# Substitutions in a nanobody directed at a peptidase M48 protein

The target was a bacterial peptidase M48 domain-containing protein.

Target sequence: MFFKKRSPLEIKRQFRLDFFKNSLHDWILKDPCIKYSFDVFFNSFNRELFEFFTQDKKLMMVPSRGKYACAIPHTGRYHLVLIYPDLLGLLKSKHFRQGLSILAHEVGHIFLGHSDRKIDPIDAQYEADYFSYLLGYGEELTFFLKNREDVPECSKRLDKILKITTKEGPR

Starting nanobody (the binder, numbered sequentially): QVQLVESGGGLVQAGDSLRLSCAASGRGFSFYDMGWFRQAPGKERERVASISSRGGRSDYADSVKGRFTISRDNAKRTLYLQMNTLKPEDTAVYYCAALVPLRAKYWGQGTQVTVSS

Modelled complex:
């Protein structure tokens, strides 16, 4: 018996089964608000993103200490995203989509391979922001950046995402 | 780390049609806006057309509006340029580019299009 190329729905279902059956993600299942946030998050993934996290290294979400989140690709058979208490707070709240915009930005760094190649650091930030926009978190990312406009990098990132929003509409 | 390879160029006569393809390898094709650019001998490279990452929005240089159509197939990781009613002034090397964001960053090697009168 041989399986042909999986449908988009089947690939999504298999990714989600594998992700939530991993005991290292039990902390997500313990909090219904966190679980809901991850359900929304994975609903925003496309086929290419699901294939990326099933063909070689899997996605792992790890609670830790720090500021918002940090991507750590190529850790054994995983790509790690460290999730810190402030981001966890957002994911539990009515502002969970702002948290998802940050999480999407970090997944963008992994998927687009920013640690695997030479790229100007500010360009890597623009690419990860655009990735978050394309997953549907452009408005939430814009809000996050506006609140940090006094940071020069965030001001540059804000300018770029606003130009994209003007040309392609809100996401 | 998207890599782009153009094909479909050649020698044609004025009034002919030609379809260029751009095959993408590596990651991220479905997340980039894409564009076609061209450079004629002795001239600066110019944007011909661009298309959004999901294909819902296209933009064209005035000189090609109504004659050229940009399209993409994200499942096949391929960008296309359908060029109709070709003119000798369309003669150029045509380049495929991934836009990050709003500027061309990742380029192919180019494919020659020559339109004889």
């Amino acid at each position: 018996m041989f399986f042909k190329k999986r449908s988009p729905l089947e690939i999504k279902r298999q990714f989600r089964l594998d992700f939530f059956k991993n005991s290292l993600h039990d902390w997500i299942l313990k909090d219904p608000c966190i679980k809901y946030s991850f359900d929304v998050f994975f609903n925003s993934f496309n086929r290419e993103l699901f294939e990326f996290f099933t063909q070689d290294k899997k996605l792992m979400m790890v609670p830790s200490r720090g500021k918002y989140a940090c991507a750590i690709p190529h850790t054994g058979r995983y790509h790690l995203v460290l999730i810190y208490p402030d981001l966890l707070g957002l994911l539990k709240s009515k502002h969970f989509r702002q948290g998802l915009s940050i999480l999407a930005h970090e997944v963008g760094h992994i998927f687009l391979g920013h640690s695997d190649r030479k790229i100007d650091p500010i360009d890597a930030q623009y690419e990860a922001d655009y990735f978050s926009y394309l997953l549907g978190y452009g408005e939430e990312l814009t809000f996050f950046l506006k609140n940090r406009e006094d940071v020069p990098e965030c001001s540059k990132r804000l300018d770029k995402i606003l130009k994209i929003t003007t040309k392609e509409g809100p996401r | 780390q998207v890599q782009l390879v153009e094909s479909g160029g050649g020698l044609v006569q004025a009034g002919d049609s030609l379809r260029l393809s751009c095959a993408a390898s590596g990651r991220g094709f479905s997340f980039y806006d894409m564009g076609w650019f061209r450079q004629a001998p002795g001239k600066e490279r110019e944007r011909v057309a661009s298309i959004s990452s999901r294909g819902g929005r296209s933009d064209y240089a005035d000189s090609v509006k109504g004659r050229f159509t940009i399209s993409r197939d994200n499942a096949k990781r391929t960008l296309y340029l359908q060029m109709n009613t070709l003119k000798p002034e369309d003669t150029a090397v045509y380049y495929c580019a991934a836009l990050v964001p709003l500027r061309a960053k990742y380029w192919g090697q180019g494919t020659q299009v020559t339109v004889s009168s």

All structures and binding outcomes were computed predictions rather than measurements.

## 1. R to K at position 27

In the binder's CDR1 loop, R27 lay against target F52 and F111, hydrogen-bonded to the F111 backbone and formed a salt bridge with D116. Substituting lysine was predicted to be a large regression from the parent, here the starting design. No reliable binding arrangement emerged. Positive charge alone appeared insufficient, perhaps because lysine lacks arginine's flat, hydrogen-bonding guanidinium group.

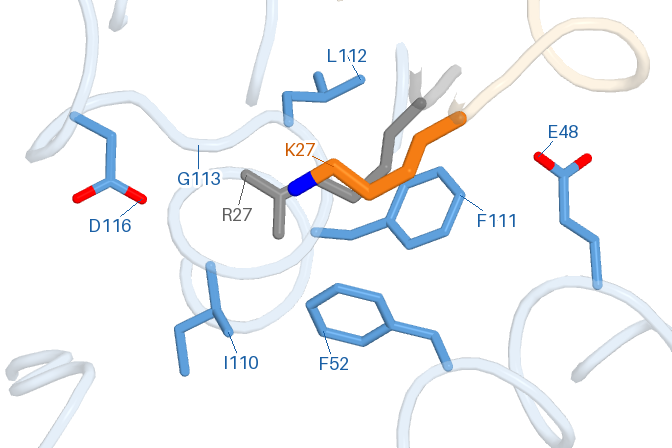
R to K at position 27, with the old side chain gray, the new one orange, and target residues including F52, F111 and D116 blue. Each close-up shows one of several predicted models, with close polar atoms joined by dashes; a bond that most other predictions lack is treated as absent in the text.

## 2. R to K at position 54

R54 in CDR2 hydrogen-bonded to the backbone of target L134 but sat near the like-charged target R171. The lysine variant showed better predicted binding and became the parent. K54 only grazed those residues, while binder D33 gained a salt bridge with R171. Although still positive, lysine probably eased the repulsion.

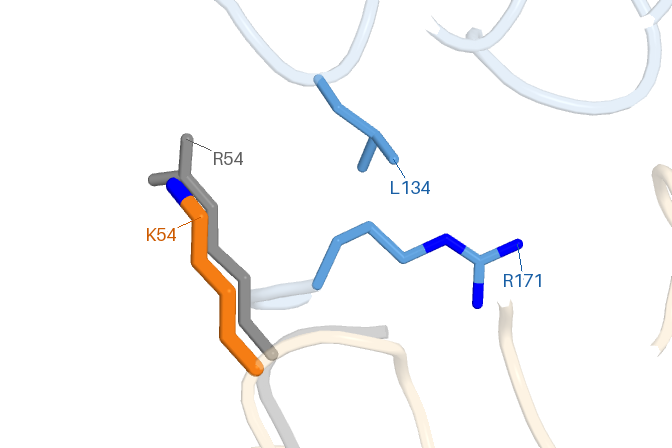
R to K at position 54, with target L134 and R171.

## 3. K to S at position 105

K105 in CDR3 formed a salt bridge with target D123. With serine, the computed strength of binding shrank, and the parent was kept. S105 found no stable partner, and binder V100 lost contact with target E127. The salt bridge had apparently been surrendered without compensation.

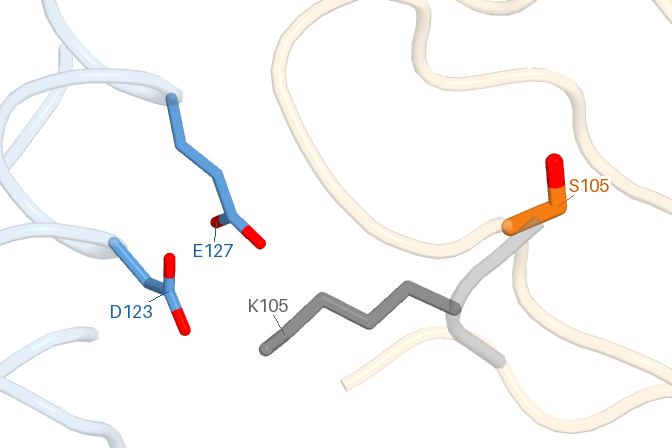
K to S at position 105, with target D123 and E127.

## 4. S to T at position 52 and L to E at position 102

Binder S52 touched target R171, while L102 in CDR3 rested against target K163 and I164. The prediction was that the two substitutions would make binding stronger, and both were carried forward. T52 added a hydrogen bond to the R171 backbone, and E102 formed a salt bridge with target K167. Binder Y32 engaged target L112 and E127, although binder S30 lost hydrogen bonds. Glutamate plausibly suited this lysine-rich helix, but neither substitution was tested alone.

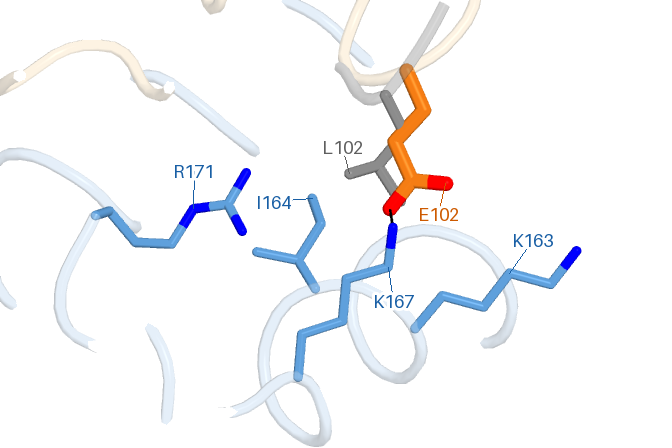
L to E at position 102, with target K163, I164, K167 and R171.

## 5. S to V at position 53 and G to N at position 55

In CDR2, S53 contacted target L134 and G55 skimmed target R171. The double variant behaved as an improved binder in the model and became the parent. V53 offered L134 a more hydrophobic partner, and N55 lightly touched target E168 and R171. Binder K54 reached target Y133 and binder E102 paired with target K160, while binder D33 and T52 released R171. The gain could not be assigned to either substitution.

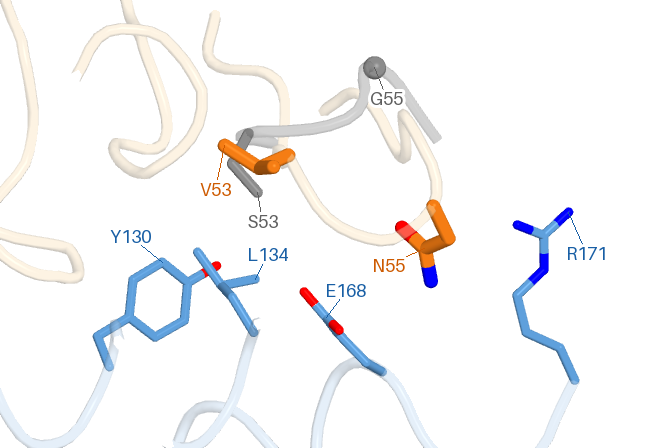
S to V at position 53 and G to N at position 55, with target Y130, L134, E168 and R171.

## 6. K to S at position 105

In the updated parent, K105 still formed its salt bridge with target D123. Substituting serine gave a predicted improvement on the parent and was retained. Unlike in variant 3, S105 hydrogen-bonded to target E127, and binder V100 gained contact with target Y126 and Y130. These gains apparently outweighed the loss of salt bridges from binder positions 27, 102 and 105. The value of serine thus depended on the surrounding sequence.

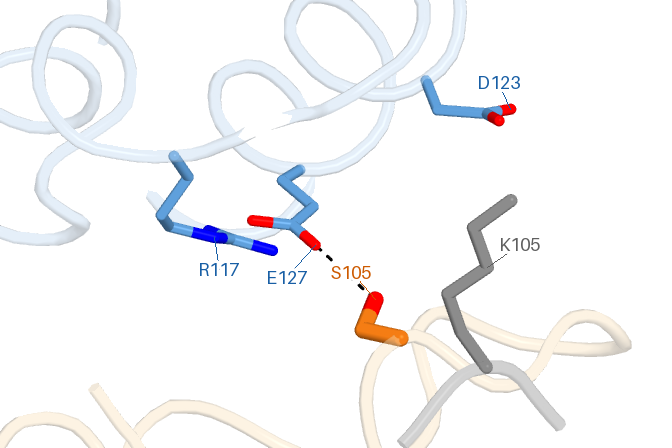
K to S at position 105, with target R117, D123 and E127.

## 7. K to Q at position 54

Binder K54 lay against target Y133, L134 and R171. The glutamine variant showed essentially unchanged predicted binding and was not adopted. Q54 touched and hydrogen-bonded to Y133, which may have offset the other contacts. A positive charge seemed unnecessary here.

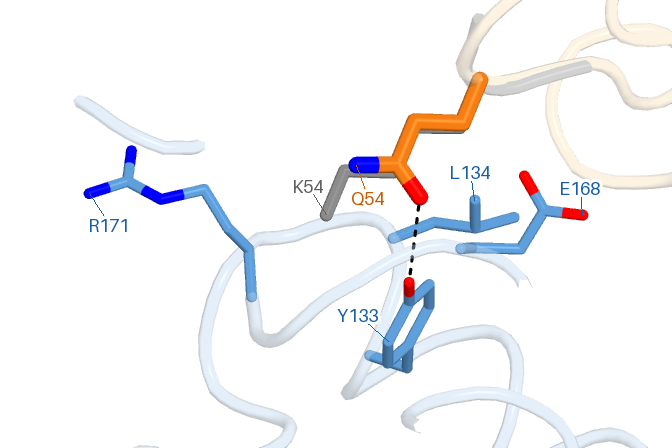
K to Q at position 54, with target Y133, L134, E168 and R171.

## 8. S to H at position 105

Binder S105 hydrogen-bonded to target E127. With histidine, the modelled strength of binding persisted at about the same level, and serine stayed. H105 preserved that bond and pressed against target D123 and E127, while binder R103 lost its packing against D123. Either side chain seemed an adequate partner for E127.

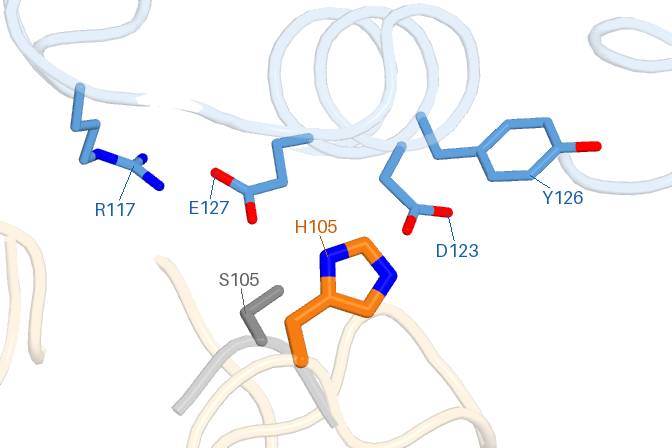
S to H at position 105, with target R117, D123, Y126 and E127.

## 9. R to S at position 103

R103 in CDR3 lay against target D123 and formed a salt bridge with it. On this prediction, serine made binding weaker, so arginine was kept. S103 touched target Y126 instead, and binder V100, P101 and S105 each lost an interaction. The long, positive side chain had probably helped hold the loop against this acidic part of the target.

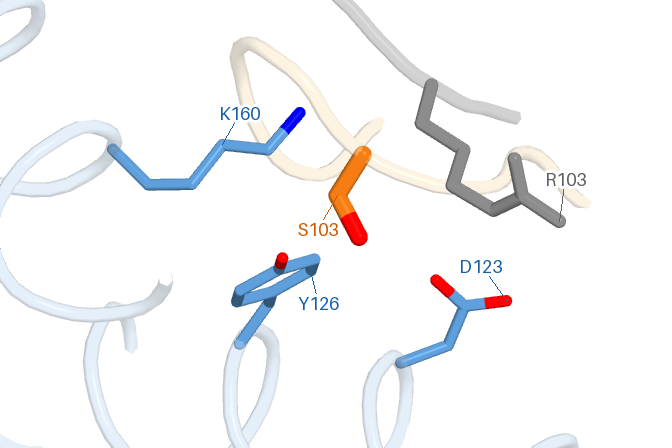
R to S at position 103, with target D123, Y126 and K160.

## 10. G to E at position 28 and V to T at position 100

The backbone of binder G28 hydrogen-bonded to target E48, and binder V100 nestled against target Y126, E127 and Y130. The variant behaved as a severely compromised binder in the model and was discarded. The nanobody shifted, with E28 meeting target L112, T100 scarcely reaching E127, and binder Q1 and Y32 losing contacts. A negative charge near E48 or a polar group beside the tyrosines could have been responsible, but the effects were not separated.

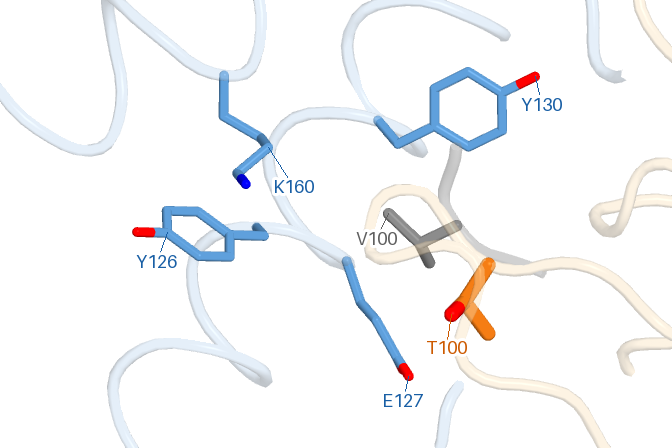
V to T at position 100, with target Y126, E127, Y130 and K160.

## 11. D to Y at position 33

D33 in CDR1 touched and hydrogen-bonded to target Y130. Tyrosine was a predicted regression from the parent and was dropped. Y33 still touched Y130 but hydrogen-bonded to target E168 instead, and binder P101 lost contact with Y130. The larger ring may have disturbed the fit around Y130 more than new CDR2 contacts could repay.

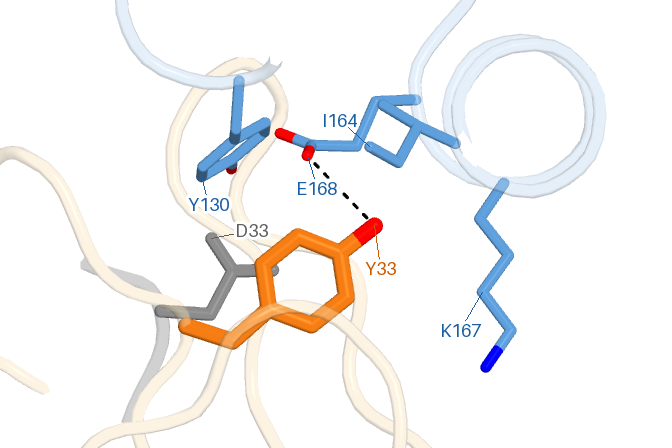
D to Y at position 33, with target Y130, I164, K167 and E168.

## 12. V to L at position 100

Binder V100 contacted target Y126, E127 and Y130. The leucine variant showed about the same computed binding, and valine remained. L100 exchanged Y126 for target L112, while CDR2 gained contacts with target E168 and binder Y32 lost those with E127. The larger hydrophobic side chain seemed to redistribute contacts without net benefit.

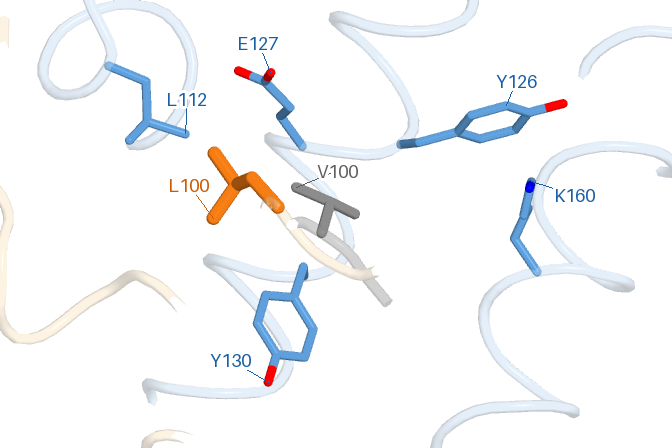
V to L at position 100, with target L112, Y126, E127 and Y130.

## 13. L to I at position 99

L99 in CDR3 only brushed target Y130. With isoleucine, the expected strength of binding held roughly steady, and the parent stood. I99 made no lasting target contact, consistent with a position that contributed little directly.

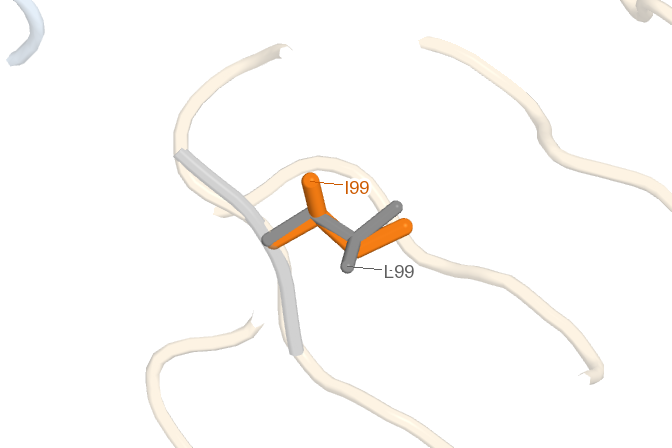
L to I at position 99 of the binder.

## 14. R to H at position 103

Binder R103 met target D123 through both packing and a salt bridge. Histidine was predicted to make binding little different and was not carried forward. H103 stayed against D123 without the salt bridge, and binder E102 gained contact with target K160 and K163. Taken with variant 9, this suggested that reaching D123 mattered more than pairing with its charge.

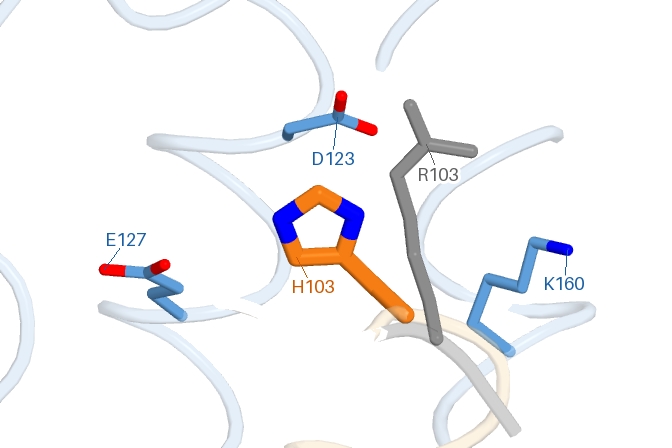
R to H at position 103, with target D123, E127 and K160.

## 15. G to S at position 26

G26 in CDR1 made marginal contact with target E48. The serine variant behaved as a poorer binder in the prediction, and glycine was kept. S26 had no consistent partner, and binder Q1, S30 and R103 lost interactions. Local contacts did not explain the decline, though glycine may have allowed a favorable loop shape.

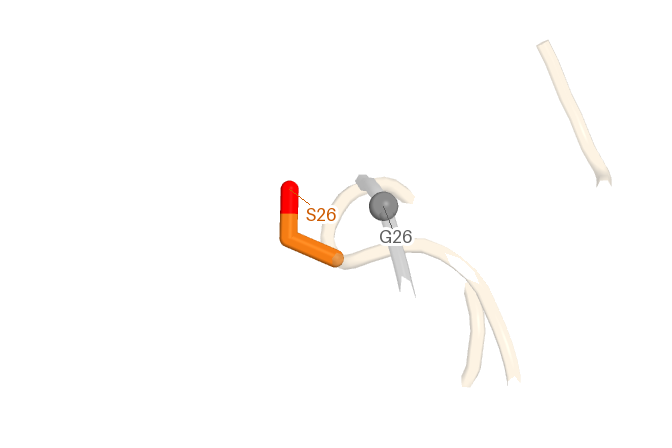
G to S at position 26 of the binder.

## 16. S to D at position 30

S30 in CDR1 hydrogen-bonded to target N46 and E48. Aspartate brought no appreciable predicted change from the parent, which was retained. D30 kept the N46 bond but placed its negative charge near E48. The contacts did not reveal why this was tolerated.

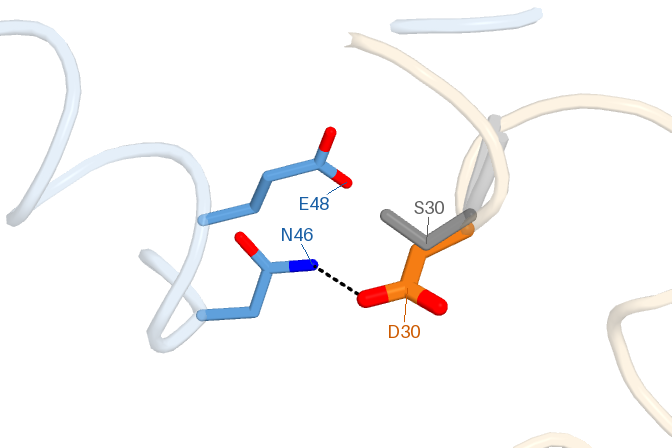
S to D at position 30, with target N46 and E48.

## 17. K to A at position 54 and V to I at position 100

Binder K54 touched target Y133, L134 and R171, and binder V100 touched target Y126, E127 and Y130. The double variant showed roughly unchanged modelled binding and was not adopted. A54 contacted target E168 and hydrogen-bonded to R171 through its own backbone, while I100 kept Y126 and E127. New hydrogen bonds from binder Y32 and T52 may have balanced the lost packing.

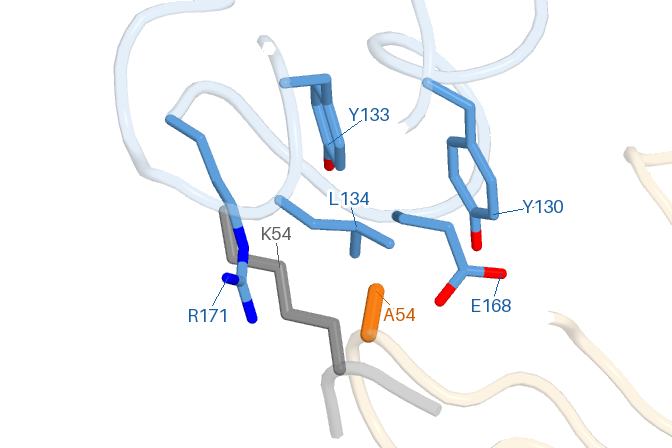
K to A at position 54, with target Y133, L134, E168 and R171.

## Final design and target preferences

Variant 6 was the best design overall, with a confidently modelled interface and far better predicted binding than the start. It carried S to T at position 52, S to V at position 53, R to K at position 54, G to N at position 55, L to E at position 102 and K to S at position 105.

Final sequence: QVQLVESGGGLVQAGDSLRLSCAASGRGFSFYDMGWFRQAPGKERERVASITVKNGRSDYADSVKGRFTISRDNAKRTLYLQMNTLKPEDTAVYYCAALVPERASYWGQGTQVTVSS

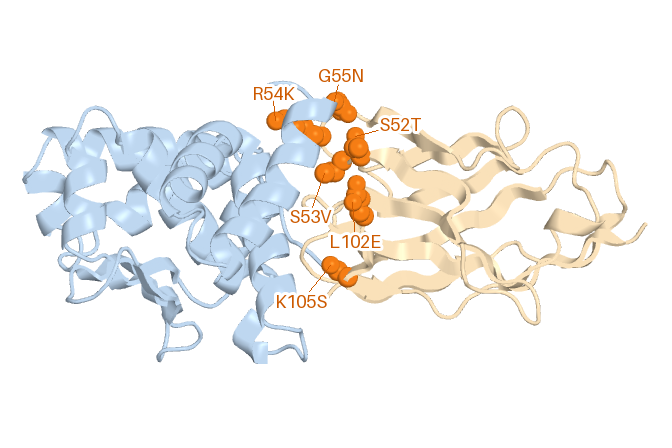
The final complex, with the target pale blue, the binder pale orange and the side chains that differ from the start as orange spheres.

In CDR1, the predictions favored arginine at 27 against target F52 and F111, glycine at 26, and aspartate at 33 bonded to target Y130. Binder F31 occupied a hydrophobic patch that included target L49, F111, F131 and L134. It was never varied, nor were binder Y32, P101 and Y106, which also lined the interface.

In CDR2, the predictions favored T52, V53 and N55, though each arrived with another substitution. Position 54 accepted lysine, glutamine or, in a double variant, alanine, whereas arginine fared worse beside target R171.

In CDR3, they favored a hydrophobic side chain at 100 near the target tyrosines and a residue at 103 large enough to reach target D123. Position 105 suited a hydrogen-bond partner for target E127, a role serine filled only after other substitutions. Glutamate at 102 complemented target K167, although its contribution was not isolated.

The predictions argued most strongly against lysine at 27 and against combining glutamate at 28 with threonine at 100. They also disfavored serine at 26 or 103 and tyrosine at 33.